User: What chemical problem does this site on YceD, the large ribosomal RNA subunit accumulation protein from Halorhodospira, pose for a 76-residue minibinder?

Target: MQALMLPDALAPDDFGAPSRAHEGTLALPTMPRLSPLLATQEGQVWARLEGGLDEAGRRVLEGRIEASVPLTCQRCLGVYHHQVAGAFRVVIVATEEEGEALPDELEPYVSGAAVRPLQVIEEEILLALPVVARHSGNDCGAPEHGAGVEREALSPFASLQGRVRRQADD

Starting binder: MSREERVEMARLLILKQYIINFPENFPKIKDEEHRKSVFKIMQNMLDQFGIPASKGNEKEFIKLAKILLKELEKLQ

This is the structural model for those sequences.
């Protein structure tokens, strides 16, 4: 069965039984939180979203995304395309309090009157991006003496790996 | 941590990484179109902190990026 097109908004009535699927592409430059991070103003994401209800009658949004995101390599400062592929499942709630009341295994999504696919999809891309974007392997101008030396750039937050200090709540 | 907070943290971490690498690596870019692209990316990212980055030459911008790096390291 073919999915519906991605709409600008999913209203509460779009979450029913059986679940409804929406599928399509969105241009990466149209995403206001992602666009400033793009190395070029190009690219798109493919997404499939399913809106439905769980056994408790909660609205659930399930999704999958695939994107080739143009990023600036932090080693050579050249453009490369970072591959994003992922799946997510969130429970739509109206307030942070409602989200906190969910069982721990459920991820809340706090939304207003409607869920906006562009915003949800943008957030999933942002959560999947690497903190230190680099070409895979040694395909760019890596230093000549990279063999066996700790040339792998640790994130500038390496000391904040959340072990004992839990990222020093600054 | 809420989903919204995790999204913002991801953006800030990426921005910090760009700022750390900018002062050392930006002067090494020889291709003019590549330089303009990276410069614009950095300007747009600095605007997210409310810092006016729309004016100035490359030398002043690199100086500003170094100042911002020091401020970001205080937030560790």
């Amino acid at each position: 069965m073919q999915a519906l097109m991605l709409p600008d908004a999913l209203a509460p009535d779009d979450f029913g039984a059986p679940s409804r699927a929406h599928e399509g592409t969105l241009a990466l430059p149209t995403m206001p939180r992602l666009s400033p991070l793009l190395a070029t103003q190009e690219g798109q994401v493919w997404a499939r979203l399913e809106g439905g209800l769980d056994e408790a009658g909660r609205r659930v949004l399930e999704g999958r995304i695939e994107a080739s995101v143009p990023l600036t390599c932090q080693r050579c400062l050249g453009v490369y395309h970072h591959q994003v592929a992922g799946a997510f499942r969130v429970v739509i709630v109206a307030t942070e309090e409602e989200g906190e009341a969910l069982p721990d295994e459920l991820e809340p999504y706090v939304s207003g009157a409607a869920v906006r696919p562009l915003q949800v999809i943008e957030e999933e891309i942002l959560l999947a991006l690497p903190v230190v974007a680099r070409h895979s392997g040694n395909d760019c101008g890596a230093p000549e003496h990279g063999a066996g030396v700790e040339r792998e750039a640790l994130s500038p937050f390496a000391s904040l790996q959340g072990r004992v200090r839990r990222q020093a709540d600054d | 941590m809420s989903r919204e907070e995790r999204v913002e943290m991801a953006r800030l971490l990426i921005l910090k990484q760009y700022i750390i690498n900018f002062p050392e690596n930006f002067p090494k870019i020889k291709d003019e179109e590549h330089r303009k692209s990276v410069f614009k990316i950095m300007q747009n990212m600095l605007d997210q902190f409310g810092i006016p980055a729309s004016k100035g030459n490359e030398k002043e911008f690199i100086k500003l990026a170094k100042i911002l790096l020091k401020e970001l390291e205080k937030l560790q």

Model: The binder has to match acidic side chains, hydrophobic patches and exposed backbone groups on one surface. All structures and binding changes here are computed, with none measured in the lab.

On the binder's first helix, Arg3 and Arg6 meet target glutamates, while Val7 and Ile14 lie against target leucines. Its second helix reaches target Pro36, Leu37, Ala39 and Leu77. Each step is compared with the parent sequence, the best design so far.

User: Quick check on phenylalanine in place of binder His34: gain, loss, or wash?

Model: A large predicted loss. His34, on the second helix, rests against target Leu77 and hydrogen-bonds to its backbone. Phenylalanine's ring cannot make that bond, a plausible cause, though the variant has no reliable pose to inspect.

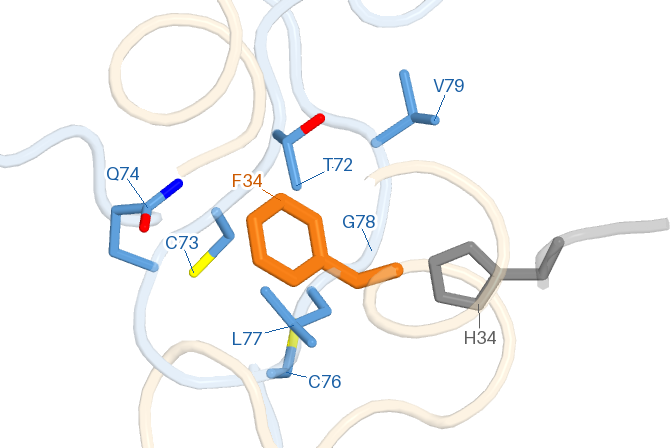
Phenylalanine (orange) in place of His34 (gray), overlaid on the parent's pose near target Gln74 and Leu77 (blue). The close-ups each come from a single predicted structure, whose polar contacts are dashed; a bond that most other predictions lack is treated as absent in the text.

User: Would valine in place of binder Ile20 compromise the hold?

Model: Unlikely; the predicted hold stays about the same. Neither side chain keeps a target contact from this first-helix position. Ile20 stays.

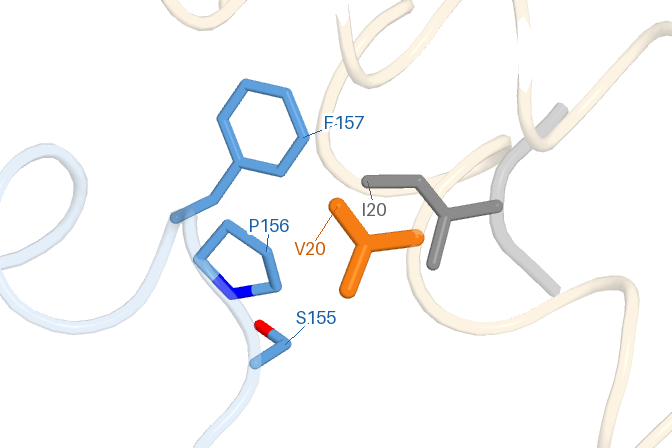
Valine in place of Ile20, with target Pro156 and Phe157.

User: Suppose glycine goes in place of binder Asn21. What happens to binding?

Model: Predicted binding increases, and the edit is kept. The first helix gives up Asn21's hydrogen bond to target Gln74, but the binder shifts and its Asn25 bonds to that residue's backbone. Removing the side chain may allow a better seating.

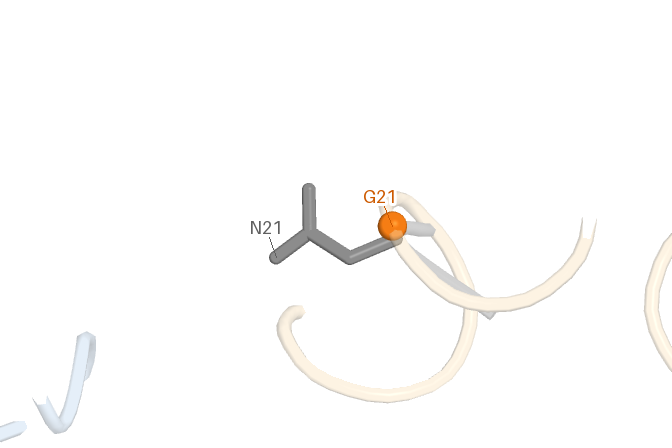
Glycine in place of Asn21, with the old binder overlaid on the new pose.

User: What happens if we go with histidine in place of binder Glu24?

Model: Predicted binding is roughly unchanged, so Glu24 stays. Neither residue engages the target steadily from the first helix. Elsewhere, binder Leu15 picks up target Leu37 while binder Arg11 leaves target Leu126, perhaps an even trade.

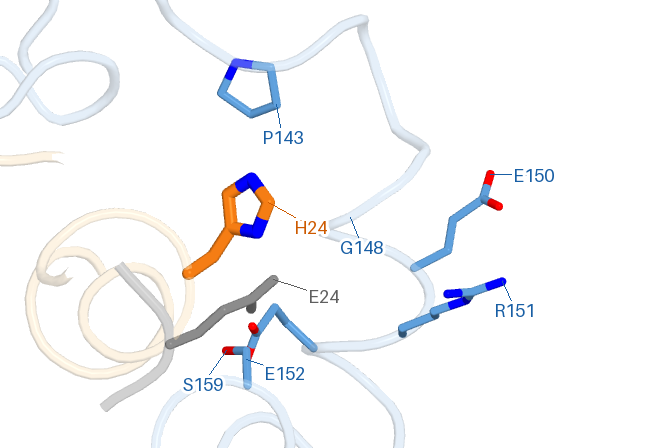
Histidine in place of Glu24, with target Pro143, Glu150 and Arg151.

User: Methionine in place of binder Gln17: gain, loss, or wash?

Model: A predicted loss. Gln17, on the first helix, lies against target Val131 and Val132. Methionine instead meets target Gln74, adding a backbone hydrogen bond, and binder Leu13 also leaves Val131. Binder Tyr18 moves from target Gln74 toward Leu37. The new contacts apparently fail to repay uncovering the valines.

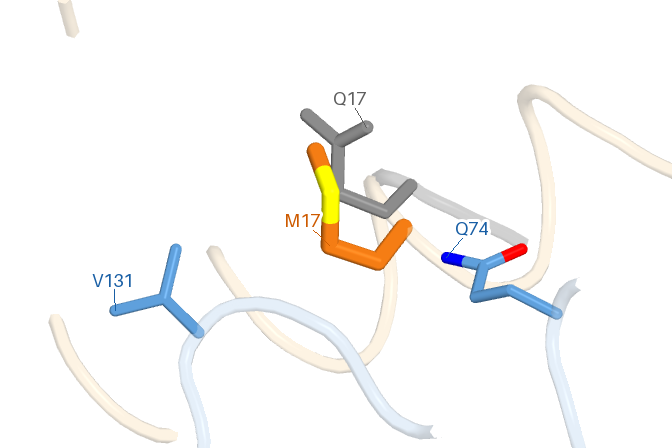
Methionine in place of Gln17, with target Gln74 and Val131 and the old binder overlaid on the new pose.

User: Would tryptophan in place of binder Ile41 compromise the hold?

Model: Unlikely; the hold is predicted to tighten, and this becomes the parent sequence. Isoleucine, on the second helix, touches only target Ala39. Tryptophan spans Ala39 and Thr72 and hydrogen-bonds to the backbone of target Leu38, while binder Phe22 reaches target Leu77. A broad ring carrying a donor seems to suit this partly polar patch.

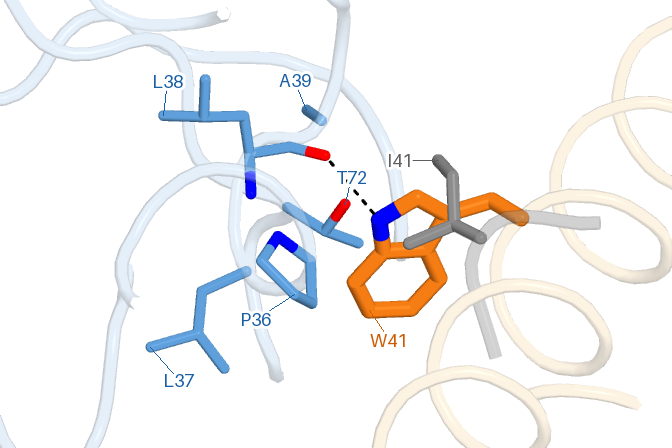
Tryptophan in place of Ile41, with target Leu38, Ala39 and Thr72.

User: Suppose the binder takes histidine in place of Tyr18, isoleucine in place of Trp41 and valine in place of Leu68. What happens?

Model: Predicted binding decreases, so the set is dropped. His18 exchanges tyrosine's contact and backbone bond with target Thr72 for a hydrogen bond to target Gln74. Ile41 retains only target Ala39, and position 68, on the third helix, makes no lasting contact either way. The previous step makes losing tryptophan the likely cost.

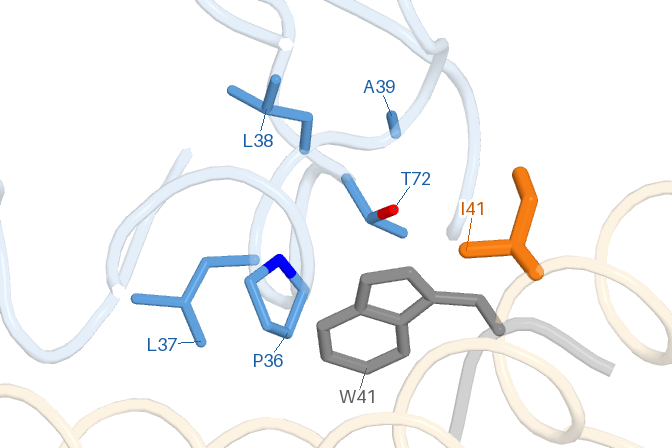
Isoleucine in place of Trp41, with target Leu38, Ala39 and Thr72.

User: What if we go with histidine in place of Tyr18, glycine in place of Gln48 and valine in place of Leu68?

Model: Predicted binding improves, and all three carry forward. His18 lies against target Thr72 and Gln74 without tyrosine's backbone bond. On the second helix, Gly48 only grazes target Pro36, where glutamine rested, and binder Met45 now meets that proline. Val68 stays off the interface. Glycine may make room, but no edit can be credited alone.

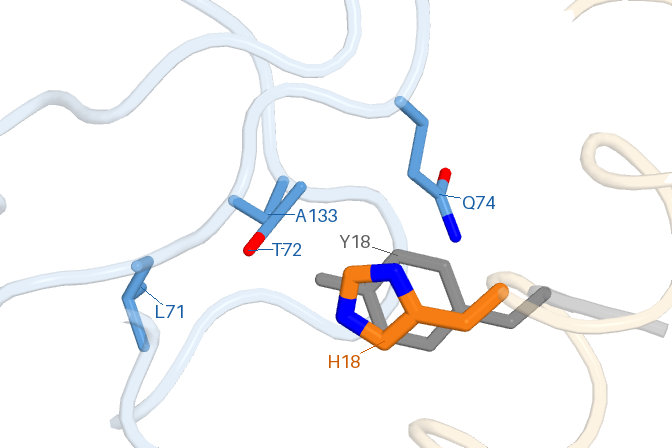
Histidine in place of Tyr18, with target Thr72 and Gln74.

User: Quick check on aspartate in place of binder Ile29: gain, loss, or wash?

Model: A loss, by prediction. Ile29 covers target Leu77 from a binder loop, and aspartate lets go. Binder Asn25 also loses target Gln74 and Leu77, and binder His18 leaves target Thr72. A short, charged side chain is probably a poor partner for leucine.

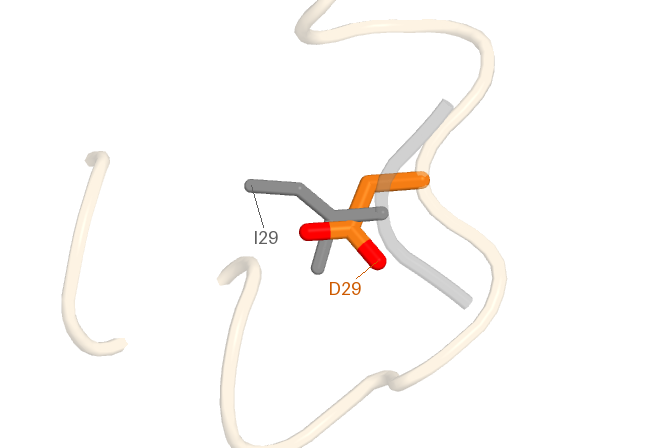
Aspartate in place of Ile29, with the old binder overlaid on the new pose.

User: Would tyrosine in place of binder Ala10 compromise the hold?

Model: Yes, the modelled hold weakens. Alanine, on the first helix, just brushes target Leu126. Tyrosine reaches target Leu126, Leu127 and Val131 and bonds to the backbone of Leu129, but binder Asn25 loses target Gln74 and Leu77. The bulk may gain local contact by levering the helix's far end away.

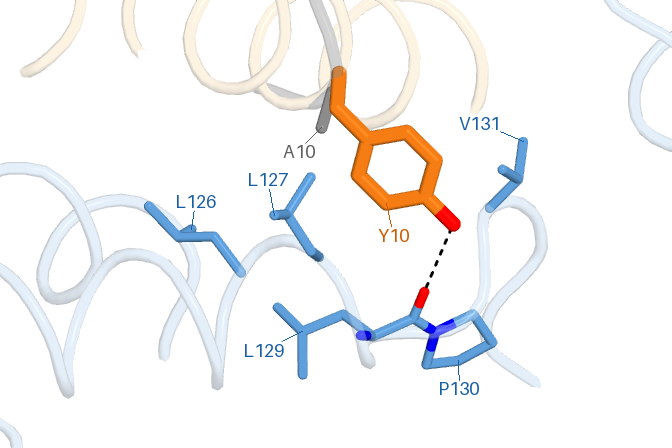
Tyrosine in place of Ala10, with target Leu126, Leu129 and Val131 and the old binder overlaid on the new pose.

User: Suppose leucine goes in place of binder Pro23. What happens to binding?

Model: Computed binding increases, and leucine joins the parent sequence. Neither residue holds the target directly. Binder His34 gains contact with target Leu77, binder Trp41 switches its hydrogen bond from target Leu38 to Thr72, and binder Glu4 moves clear of the like-charged target Glu96. Proline interrupts helical hydrogen bonding, so leucine may let the first helix settle better.

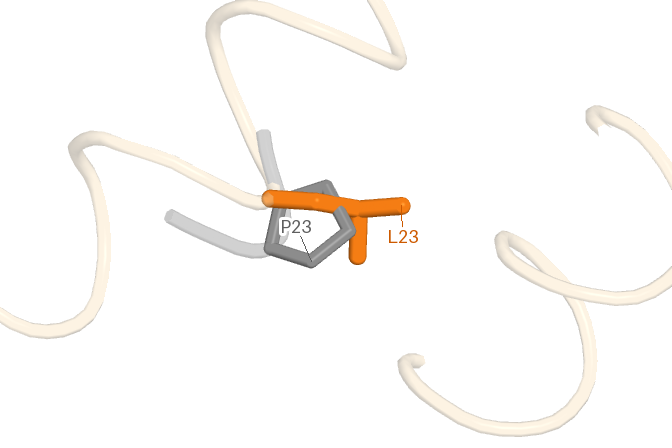
Leucine in place of Pro23.

User: What happens if we go with alanine in place of binder Phe49?

Model: Predicted binding gets weaker. This second-helix ring covers target Pro36 and Leu37, whereas alanine hardly reaches Pro36. Binder Arg11 also loses its bond to target Arg33 and its contact with Leu126, and binder Glu4 nears target Glu96 again. The patch seems to need a substantial hydrophobic cover.

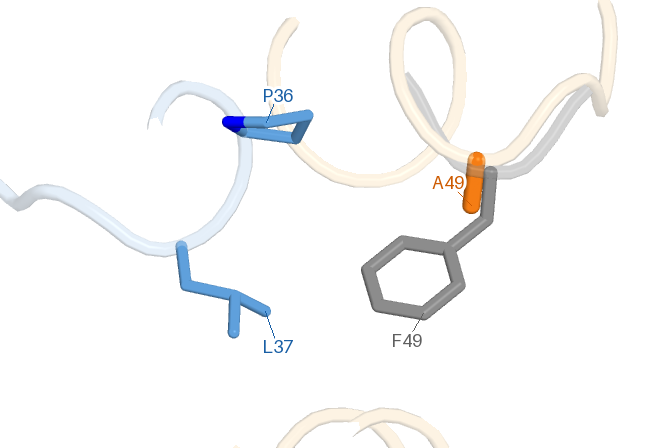
Alanine in place of Phe49, with target Pro36 and Leu37.

User: Tyrosine in place of binder Trp41: gain, loss, or wash?

Model: A predicted wash, so Trp41 stays. Tyrosine keeps the contacts with target Ala39 and Thr72, hydrogen bond included, touches Leu38 and bonds to the backbone of Leu37. However, binder His18 leaves target Thr72 and binder Met45 leaves target Pro36. Either hydrogen-bonding aromatic appears to serve.

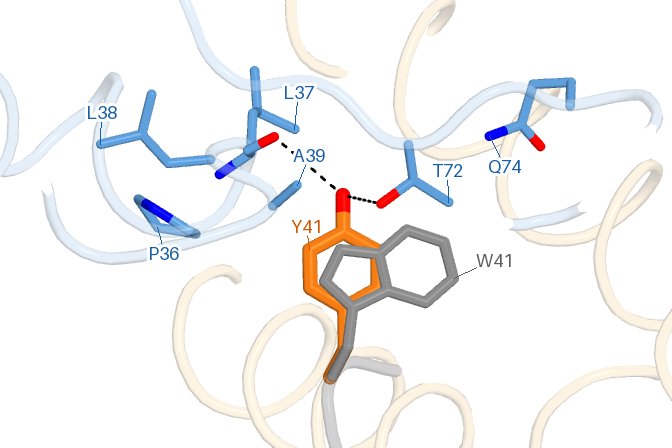
Tyrosine in place of Trp41, with target Leu37, Leu38, Ala39 and Thr72.

User: Would histidine in place of binder Lys30 compromise the hold?

Model: Unlikely; the expected hold is about the same, and Lys30 stays. This loop lysine only skims target Glu144 and Gly146, so little seems lost when histidine makes no stable contact. Binder Asn25 gains target Arg75, while binder His34 loses packing against target Leu77.

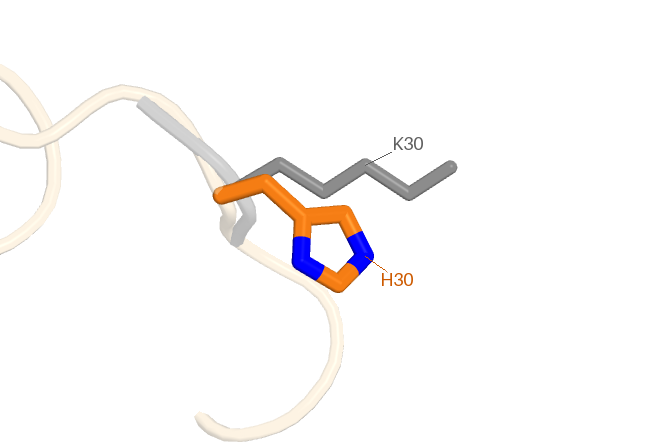
Histidine in place of Lys30, with the old binder overlaid on the new pose.

User: Suppose the binder takes valine in place of Phe22, histidine in place of Lys30 and leucine in place of Phe49. What happens?

Model: Predicted binding decreases sharply. First-helix position 22 only grazes target Gln74 and Leu77 with either residue, His30 has no steady partner, and Leu49 keeps target Pro36 but loses Leu37. Binder His18 leaves target Thr72, Trp41's bond returns to target Leu38, and binder Glu4 approaches target Glu96. His30 alone is about neutral, which casts suspicion on the lost rings, though their effects cannot be separated.

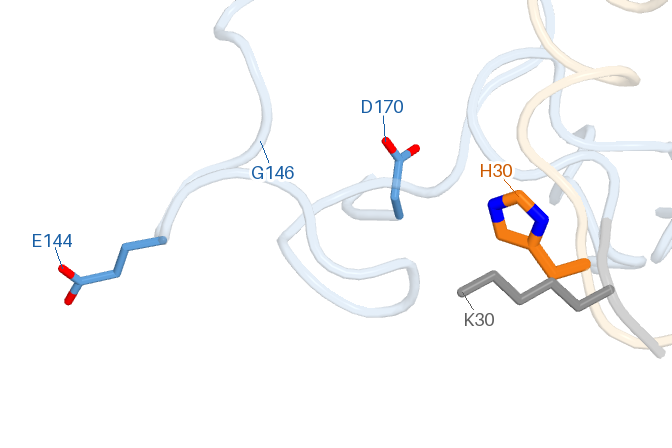
Histidine in place of Lys30, with target Glu144 and Gly146.

User: Which design ranks best overall?

Model: The one carrying His18, Gly21, Leu23, Trp41, Gly48 and Val68. It is predicted to bind far better than the start, with a confidently modelled interface.

Final binder: MSREERVEMARLLILKQHIIGFLENFPKIKDEEHRKSVFKWMQNMLDGFGIPASKGNEKEFIKLAKIVLKELEKLQ

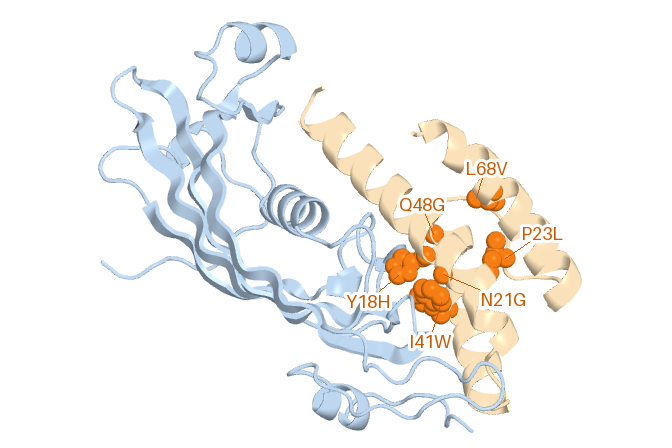
The final complex, with the target pale blue, the binder pale orange and side chains that differ from the start as orange spheres.

User: What does this target want from a binder?

Model: The predictions favor hydrophobic cover with well-placed hydrogen bonds. Around target Leu77, that means a nonpolar binder Ile29, with Asn25 and His34 bonding to the target backbone. Target Ala39 and Thr72 suit tryptophan or tyrosine at binder position 41. Target Pro36 and Leu37 suit binder Phe49 alongside Met45.

On the first helix, the favored design keeps Gln17 against target Val131 and Val132, and His18 against target Thr72 and Gln74. Binder Arg3 pairs with target Glu107, Glu123 and Glu124, helped by Arg6 at Glu107, while binder Val7, Arg11 and Ile14 cover target leucines, although no step tests these five positions.

The predictions also favor small residues at binder positions 10 and 21 and leucine over proline at 23. They argue against tyrosine at 10, methionine at 17, aspartate at 29, phenylalanine at 34 and shrinking Phe49, and against added contacts that come at the price of unseating the rest of the binder.